# A helical minibinder against RecX

The target is the regulatory protein RecX from an unclassified Marinomonas, and the sequence may cover just one domain.

Target sequence: MDILIQIRESALNMLARREHSQFELRQKLASRFKEQAEEIENILLQLITDNYQSDQRFCESFIHFRQQKGYGKMRITAELRQKGINTDLMEASFNLLEVDWFELAYTLKRAKFGDTVSNDYKTRAKQYRYLQYRGFTSDQINYAIQEDSHNL

Starting design: SDDDDQQLSSVAGLIYRAIEKNKDSPVLRSAVDRVVEAVKKAKEKGKAARKEFEKDAASYLAGLGPEVSPEDKRSAAFLFSLLIKFLKELEAAD

A model of the two together, with the target as the first chain:
Amino acid sequence: MDILIQIRESALNMLARREHSQFELRQKLASRFKEQAEEIENILLQLITDNYQSDQRFCESFIHFRQQKGYGKMRITAELRQKGINTDLMEASFNLLEVDWFELAYTLKRAKFGDTVSNDYKTRAKQYRYLQYRGFTSDQINYAIQEDSHNL
Amino acid sequence: SDDDDQQLSSVAGLIYRAIEKNKDSPVLRSAVDRVVEAVKKAKEKGKAARKEFEKDAASYLAGLGPEVSPEDKRSAAFLFSLLIKFLKELEAAD
């Protein structure tokens, strides 16, 4: 039967580009293969059973690559929720990866705005808004723009 | 780039899991052996090794007789396509 083969091959090509959550993979397959809901569920079950798809691997991979791009935990959490990842899995993945969010915010601030701690109100507000948009908490932002903790 | 690294990691992971899924099949064992040899040659010959593998893979698949199930033929073809994709991504990252 060609349709199950087509769905499986399409799904595997998507997974070859990056990990996917089950939710995201279902959405993409439903968009490509109209009126094939039962066939899509059959293929998803096969891919999960064969370990070609894993929400756990997706979650860990997503966090790893997003934090490398300078995104904070709040933004990554919101993005993972949109991908259908539950809170328990998110927290397990964050705990496993042990990202230092304060250091990440600090490193990003220096890469984007330089090493100098500014007393200029407009400059600090610009830096604050940028880091907030990236998903860092108020404490992490204040650490990144106000503290020079690395001179110790 | 970060996207290139993610794609390389994903393709490598799929190759590993495809090997694990199919390790007990005589047809797929032979396909696995060819993939391993191609990786070794790619370290030495780069793009030339990939092009050689593409020809070898096509010959191998064409030579599979009717006794080999259509599913096994597709599985071998998929494994070969994963390796070709992986090698192309390595070349692009250089």
């Amino acid at each position: 039967m060609d349709i199950l083969i087509q769905i499986r091959e399409s799904a595997l090509n998507m997974l070859a580009r990056r990990e996917h959550s089950q939710f995201e993979l279902r959405q993409k397959l439903a968009s490509r293969f109209k009126e094939q809901a039962e066939e899509i569920e059959n293929i998803l079950l096969q891919l999960i059973t064969d370990n070609y798809q894993s929400d756990q691997r997706f979650c860990e991979s997503f966090i790893h690559f997003r934090q490398q791009k300078g995104y904070g935990k709040m933004r990554i959490t919101a993005e993972l929720r949109q991908k259908g990842i539950n809170t328990d899995l998110m927290e397990a993945s964050f705990n496993l990866l042990e990202v230092d969010w304060f250091e990440l915010a600090y490193t990003l601030k220096r890469a984007k705005f330089g090493d100098t701690v500014s007393n200029d109100y407009k400059t600090r507000a610009k830096q604050y808004r940028y880091l907030q948009y990236r998903g860092f908490t108020s404490d992490q932002i204040n650490y990144a723009i106000q503290e020079d903790s690395h001179n110790l | 780039s970060d996207d290139d690294d993610q794609q390389l990691s994903s393709v490598a992971g799929l190759i590993y899991r495809a090997i694990e899924k199919n390790k007990d099949s005589p047809v797929l064992r032979s396909a696995v052996d060819r993939v391993v040899e191609a990786v070794k040659k790619a370290k030495e010959k780069g793009k030339a090794a990939r092009k050689e593998f593409e020809k070898d893979a096509a010959s191998y698949l064409a030579g599979l007789g009717p006794e080999v199930s259509p599913e096994d033929k597709r599985s071998a073809a998929f494994l070969f396509s994963l390796l070709i994709k992986f090698l192309k991504e390595l070349e692009a990252a250089d």

The 94-residue binder meets RecX through helices 1 and 4. Along helix 1, Asp2 and Gln6 reach target Lys69, Phe65 and Arg18, while Gln7, Ser10, Val11 and Leu14 follow the target's stretch from Leu15 to Glu19. Binder Arg17, Ala18 and Lys21 gather around the loop carrying target Tyr52. From helix 4, Arg74, Phe78 and Lys85 touch target Ile5, Leu12 and Ala16, respectively.

Structures and effects on binding are all computed by a structure prediction model, not measured. Each mutant is built on, and compared with, the best design so far, called the template.

## Helix 1 along target Leu15 to Glu19

D2R/L14F is far less likely to bind, by the model. In the starting design, binder Asp2 lies against target Lys69, and Leu14 sits among target Leu15, Ala16 and Tyr52. The mutant has no reliable placement. Arginine could repel the lysine and phenylalanine could crowd the leucine's site, but the two cannot be separated.

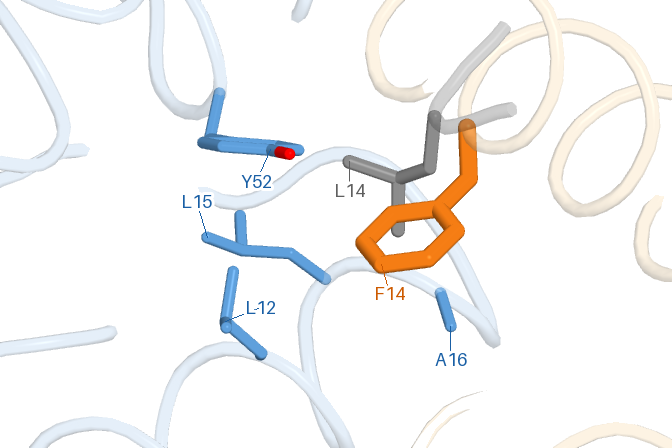
L14F beside target Leu12, Leu15, Ala16 and Tyr52, with the old side chain gray, the new one orange and target residues blue. These views use one predicted model apiece and draw its polar contacts as dashes; the text counts only contacts that most of the models share.

Q7R/V11L is predicted to be helpful and becomes the template. Both binder positions keep their partners, 7 against target Arg17 and 11 against target Ala16, while binder Leu14 loses target Leu15 and binder Lys85 leaves Ala16. Leucine may cover the small alanine better than valine does, though the contacts offer no clear explanation.

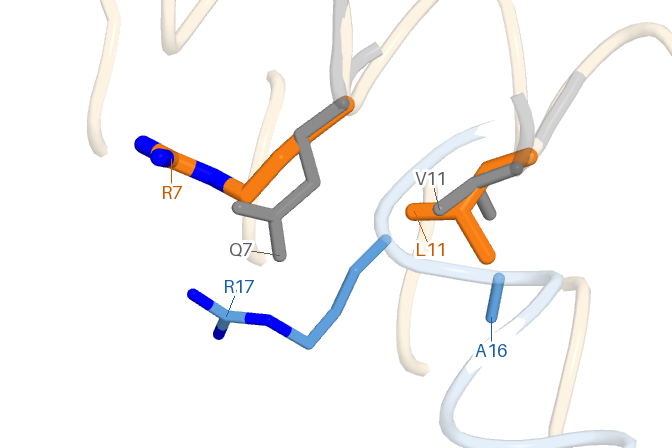
Q7R and V11L with target Ala16 and Arg17.

R17E/R74Y is predicted to be very harmful. The template's Arg17 forms a salt bridge with target Glu19, hydrogen-bonds to the Asn51 backbone and lies against Asn51, Tyr52 and the like-charged Arg57. Binder Arg74 touches target Ile5. The model cannot place the mutant with confidence. An acid facing Glu19 is a plausible cause, as is the ring at 74.

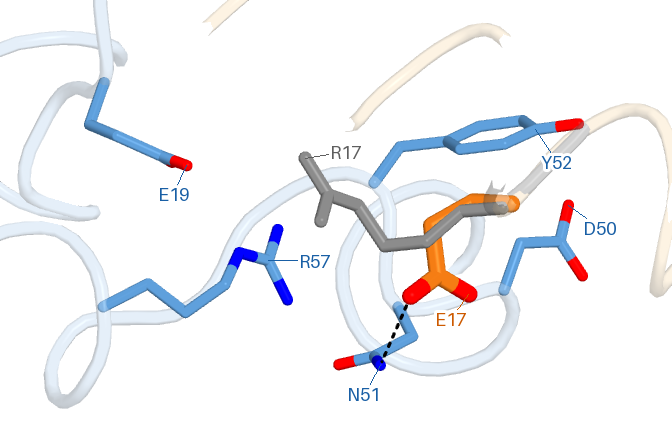
R17E among target Glu19, Asp50, Asn51, Tyr52 and Arg57.

With S10Y/L11Y, binding becomes much less likely in the model. Binder Ser10 and Leu11 rest on target Arg18 and Ala16, and with tyrosines in their place no dependable complex emerges. Adjacent rings may hold helix 1 too far from the target.

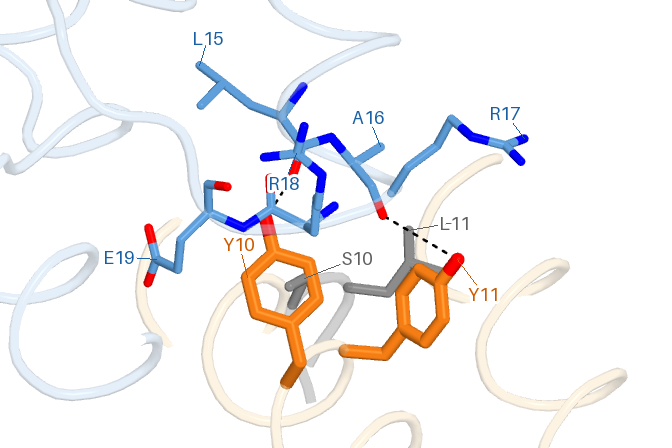
S10Y and L11Y along target Leu15 to Glu19.

## Target Leu12 and the neighboring Leu14 site

E37A/F78H is also predicted to do great harm. Binder position 37, on helix 2, has no lasting target contact before or after. His78 still touches target Leu12, as Phe78 does, so the loss may reflect a more polar ring against a hydrophobic side chain. An indirect effect of Ala37 is not excluded.

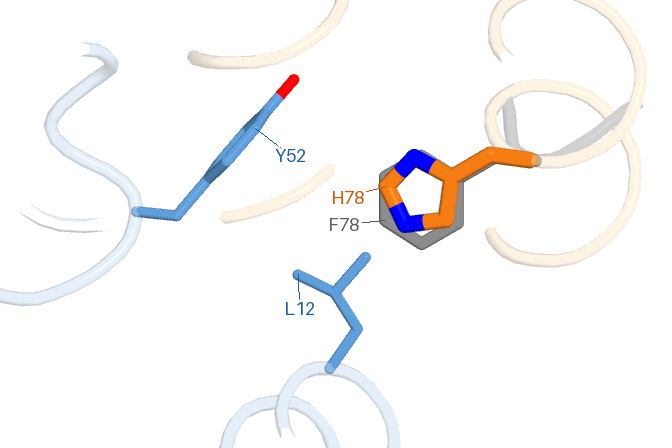
F78H near target Leu12 and Tyr52.

The model finds D2E/L14A far less likely to bind and gives it no trustworthy position. In the template, Asp2 only grazes target Phe65 and Lys69, whereas Leu14 lies against target Ala16 and Tyr52. Glutamate preserves the charge, so the hydrophobic surface lost at 14 is the likelier cause.

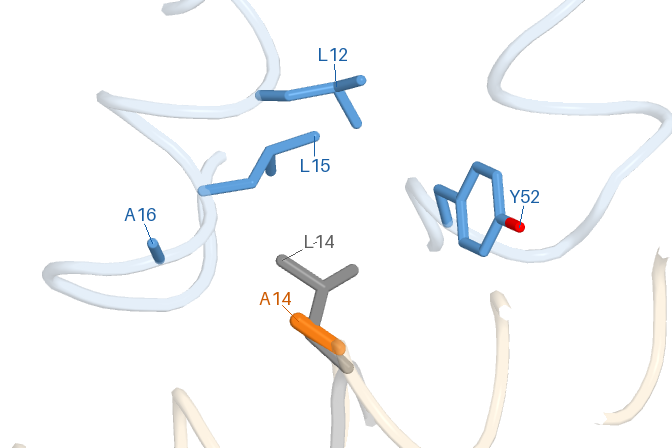
L14A, laid onto the template's pose, with target Leu12, Leu15, Ala16 and Tyr52.

For L14F/R74D, the prediction is severe harm. Binder Phe14 keeps target Ala16 and Tyr52 and adds Leu12 and Leu15. However, binder Gln6 loses target Arg18, binder Arg17 loses Tyr52, and Asp74 gives up the arginine's contact with target Ile5. The ring may gain its contacts by displacing the helix, although the charge reversal at 74 could also be responsible.

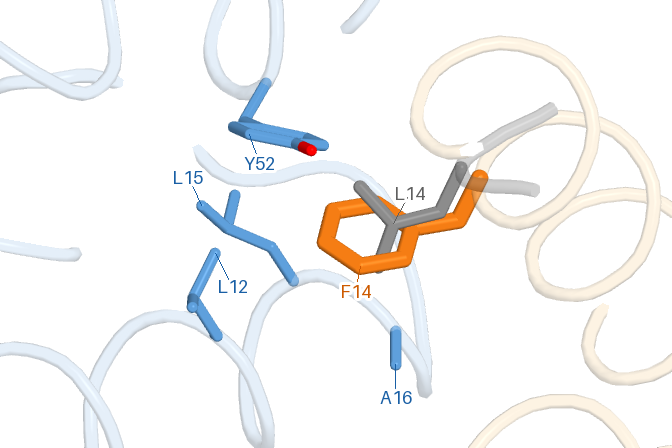
L14F against target Leu12, Leu15, Ala16 and Tyr52.

## Around target Tyr52 and Ala16

R17A/R74Q is predicted to be harmless, with no real gain, so the template stays. Binder Ala17 still touches target Asn51 and Tyr52, but the salt bridge, hydrogen bond and Arg57 contact are gone, and Gln74 leaves target Ile5. Elsewhere, binder Asp5 meets target Phe65, Leu14 regains target Leu15, and Lys21 loses Tyr52 and nears target Arg8. Neither binder arginine appears essential. At 17, relief from repulsion by Arg57 may offset the lost salt bridge.

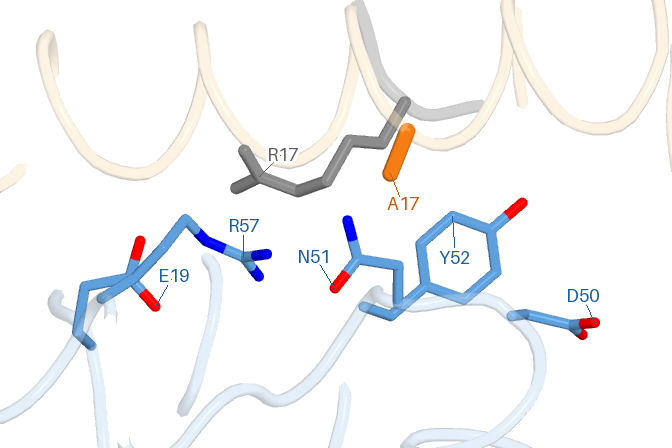
R17A with target Glu19, Asp50, Asn51, Tyr52 and Arg57.

L11W/K85N is less likely to bind, by the model. Binder position 11 trades its side-chain contact with target Ala16 for a hydrogen bond between backbones, and position 85 stays clear of the target. Binder Phe78 and Leu82 gain target Glu9 and Asn13, and binder Glu89 pairs with target Arg17, but binder Ala18 loses Tyr52. This suggests that tryptophan tips the binder into a poorer fit.

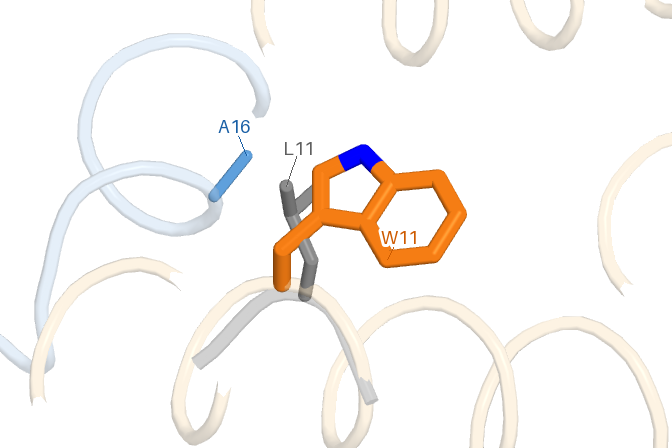
L11W next to target Ala16.

Predicted harm from L14A/A18L is large. Binder Leu14 and Ala18 both touch target Tyr52, a helical turn apart, and exchanging them leaves the complex unresolved. Leucine at 18 seems unable to replace the one at 14, which also reaches target Ala16.

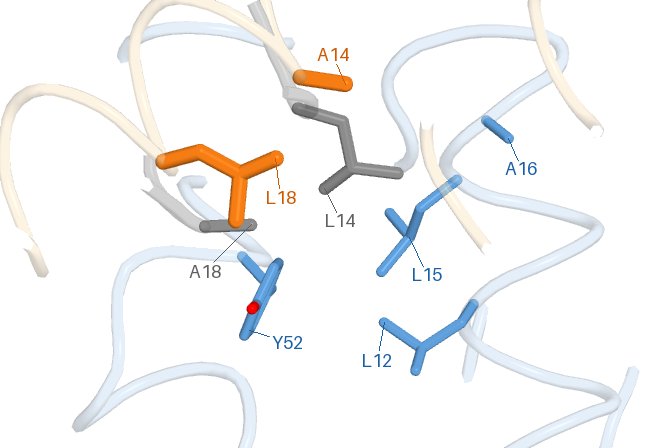
L14A and A18L with target Leu12, Leu15, Ala16 and Tyr52.

L11D/R74M makes binding far less likely in the model, with no credible docking. The template's Leu11 covers target Ala16, and its Arg74 touches target Ile5. Methionine should be a reasonable neighbor for isoleucine, so suspicion falls mainly on the charge placed against Ala16.

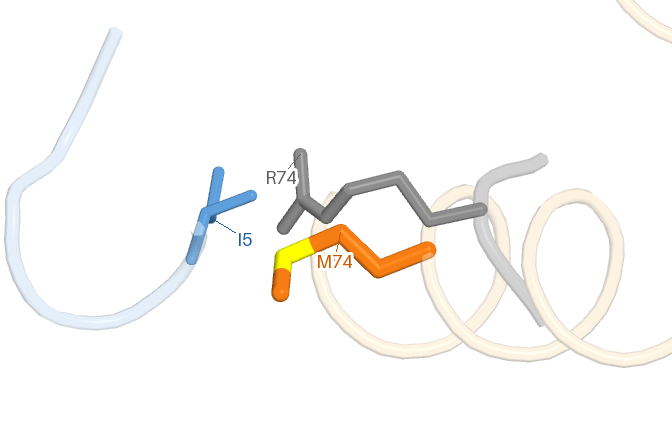
R74M beside target Ile5.

R17D/A18P is predicted to be highly harmful, and its placement is uncertain too. Aspartate puts an acid where binder Arg17 pairs with target Glu19. Proline, replacing the alanine against target Tyr52, removes a backbone hydrogen-bond donor and may distort helix 1. Either could be enough.

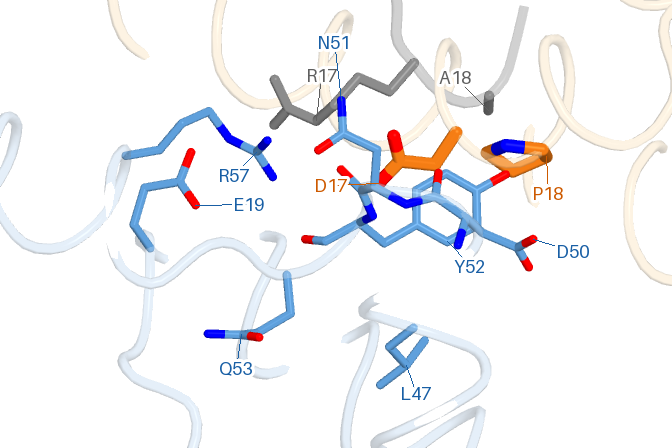
R17D and A18P, laid onto the template's pose, near target Glu19, Asp50, Asn51, Tyr52 and Arg57.

## Helix 4 beside target Arg8

S75D/F78L is more likely to bind, by the model, and is carried forward along with Q7R/V11L. Binder Ser75 makes no lasting contact, while Asp75 brushes target Arg8, a suitable partner for an acid. Leu78 keeps the phenylalanine's contact with target Leu12 and adds Tyr52. Binder Leu14 regains target Leu15, Lys21 loses Tyr52, and Arg74 moves from target Ile5 to the like-charged Arg8. Better charge matching or a better hydrophobic fit could each explain the gain.

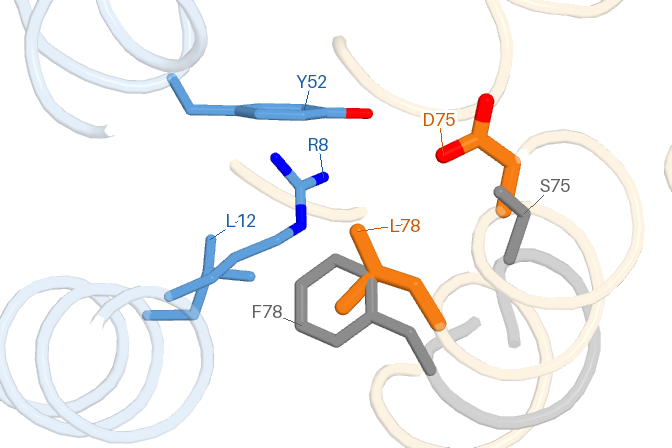
F78L and S75D with target Arg8, Leu12 and Tyr52.

## Binder Ser10 and the target's Arg18 loop

The model predicts that S10Y/A18M is very harmful. Where binder Ser10 touches only target Arg18, Tyr10 spreads over target Arg17, Arg18 and Glu19 and hydrogen-bonds to Ser61. Met18 keeps the alanine's contact with target Tyr52. Yet binder Gln6, Arg7 and Leu11 lose their hold on target Arg18, Arg17 and Ala16, as though the added bulk levers helix 1 away.

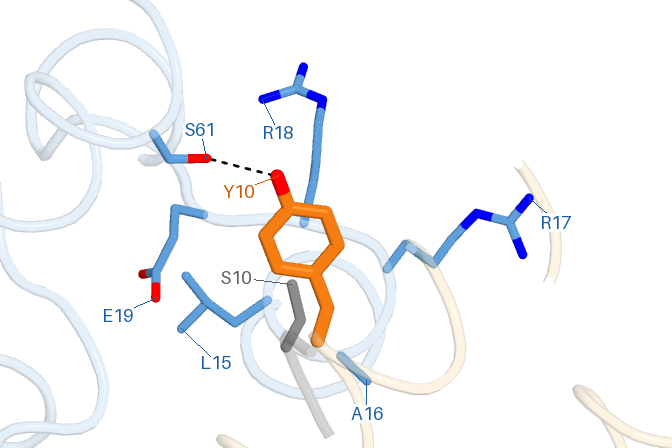
S10Y with target Leu15 to Glu19 and Ser61.

D2K/S10T leaves predicted binding about unchanged and is not kept. Binder Asp2 has no lasting contact in this template, and Lys2 merely skims target Gln68. Thr10 retains target Arg18 and adds Ala16 and Arg17, while binder Arg7 comes near the charge of target Arg17. There seems to be room for an extra methyl at 10.

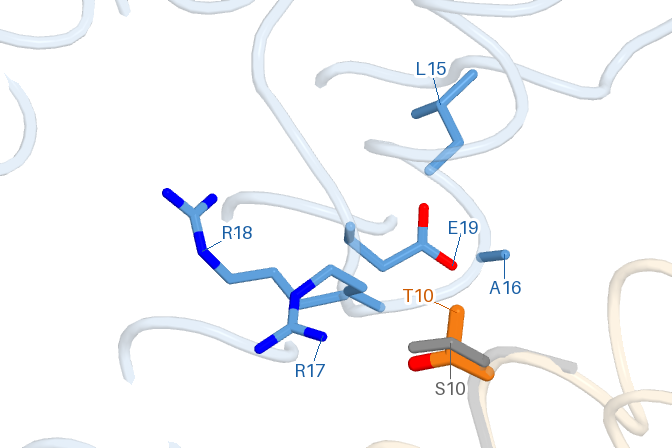
S10T along target Leu15 to Glu19.

## Binder position 17, between target Glu19 and Arg57

R17L/L78V is predicted to be harmful. Of the arginine's partners, binder Leu17 keeps only target Tyr52, losing even the Asn51 contact that alanine retains. Val78 touches target Leu12 and Tyr52 as leucine does, but may fill the space less well. Binder Ser81 gains a hydrogen bond to target Glu9, while binder Asp75 and Arg7 approach like charges on target Asp50 and Arg17. The cost cannot be assigned to one edit.

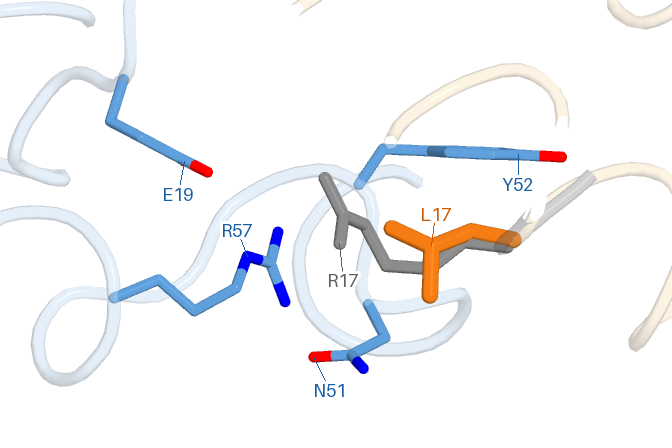
R17L with target Glu19, Asn51, Tyr52 and Arg57.

S10F/R17K is much less likely to bind, by the model, which finds no convincing arrangement. Lysine preserves the charge that binder Arg17 offers target Glu19. Phenylalanine replaces the small serine against target Arg18 and is the stronger suspect, given both Tyr10 mutants.

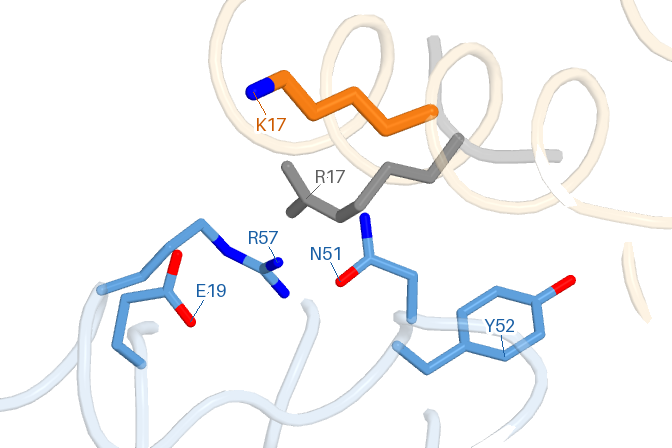
R17K with target Glu19, Asn51, Tyr52 and Arg57.

R17Y/E37A is predicted to be helpful and becomes the template. Binder Tyr17 gives up the Glu19 salt bridge and the Asn51 backbone bond but stays against target Asn51, Tyr52 and Arg57. It now hydrogen-bonds to Arg57, where the arginine brought a like charge. Binder Glu71 replaces Arg74 beside target Arg8 and forms a salt bridge, while Leu78 loses Tyr52. Ala37 stays off the interface, so tyrosine is the probable source of the gain, though it is never tested alone.

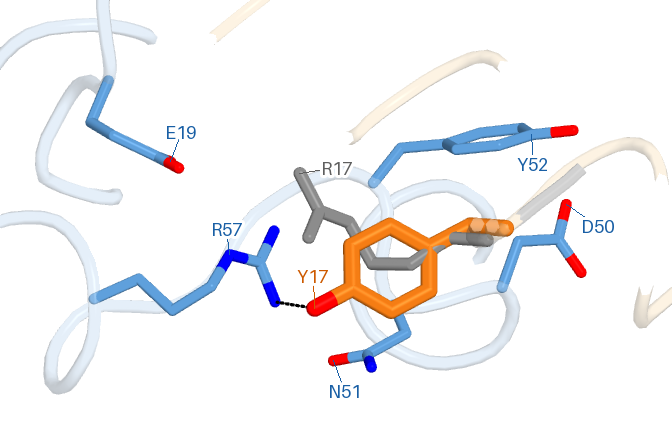
R17Y among target Glu19, Asp50, Asn51, Tyr52 and Arg57.

## The whole interface

The best design carries Q7R/V11L/R17Y/E37A/S75D/F78L. By the model, it is far more likely to bind than the starting design, and its interface is predicted with confidence.

Final design: SDDDDQRLSSLAGLIYYAIEKNKDSPVLRSAVDRVVAAVKKAKEKGKAARKEFEKDAASYLAGLGPEVSPEDKRDAALLFSLLIKFLKELEAAD

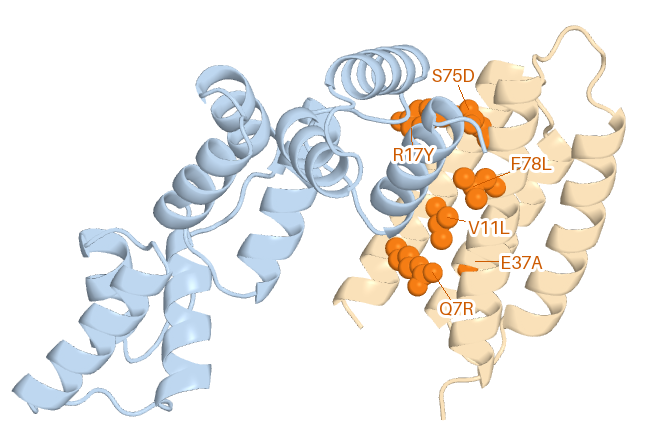
The final complex, with the target pale blue, the binder pale orange and side chains that differ from the start as orange spheres.

Because every mutant pairs two edits, preferences at single positions are inferences. The predictions favor a hydrophobic center of moderate size: binder Leu11 on target Ala16, Leu14 among target Leu15, Ala16 and Tyr52, and Leu78 on target Leu12. Beside it they favor small residues, serine or threonine at binder position 10 and alanine at 18. At binder position 17, tyrosine fares best, lying against target Tyr52 and bonding to Arg57.

Complementary charges line the edge of the final model. Binder Glu71 and Asp75 pair with target Arg8, Lys21 with target Asp50, and Asp2 with target Lys69, though that last pairing seems dispensable. Some like charges remain, with binder Arg7 near target Arg17 and binder Asp72 and Asp75 near target Asp50.

The predictions argue against aromatic rings at binder positions 10, 11 and 14, alanine at 14, acids at 11 and 17, larger residues or proline at 18, and histidine or valine at 78. They favor side chains that keep helix 1 seated along the target over bulky ones that gain contacts at their neighbors' expense.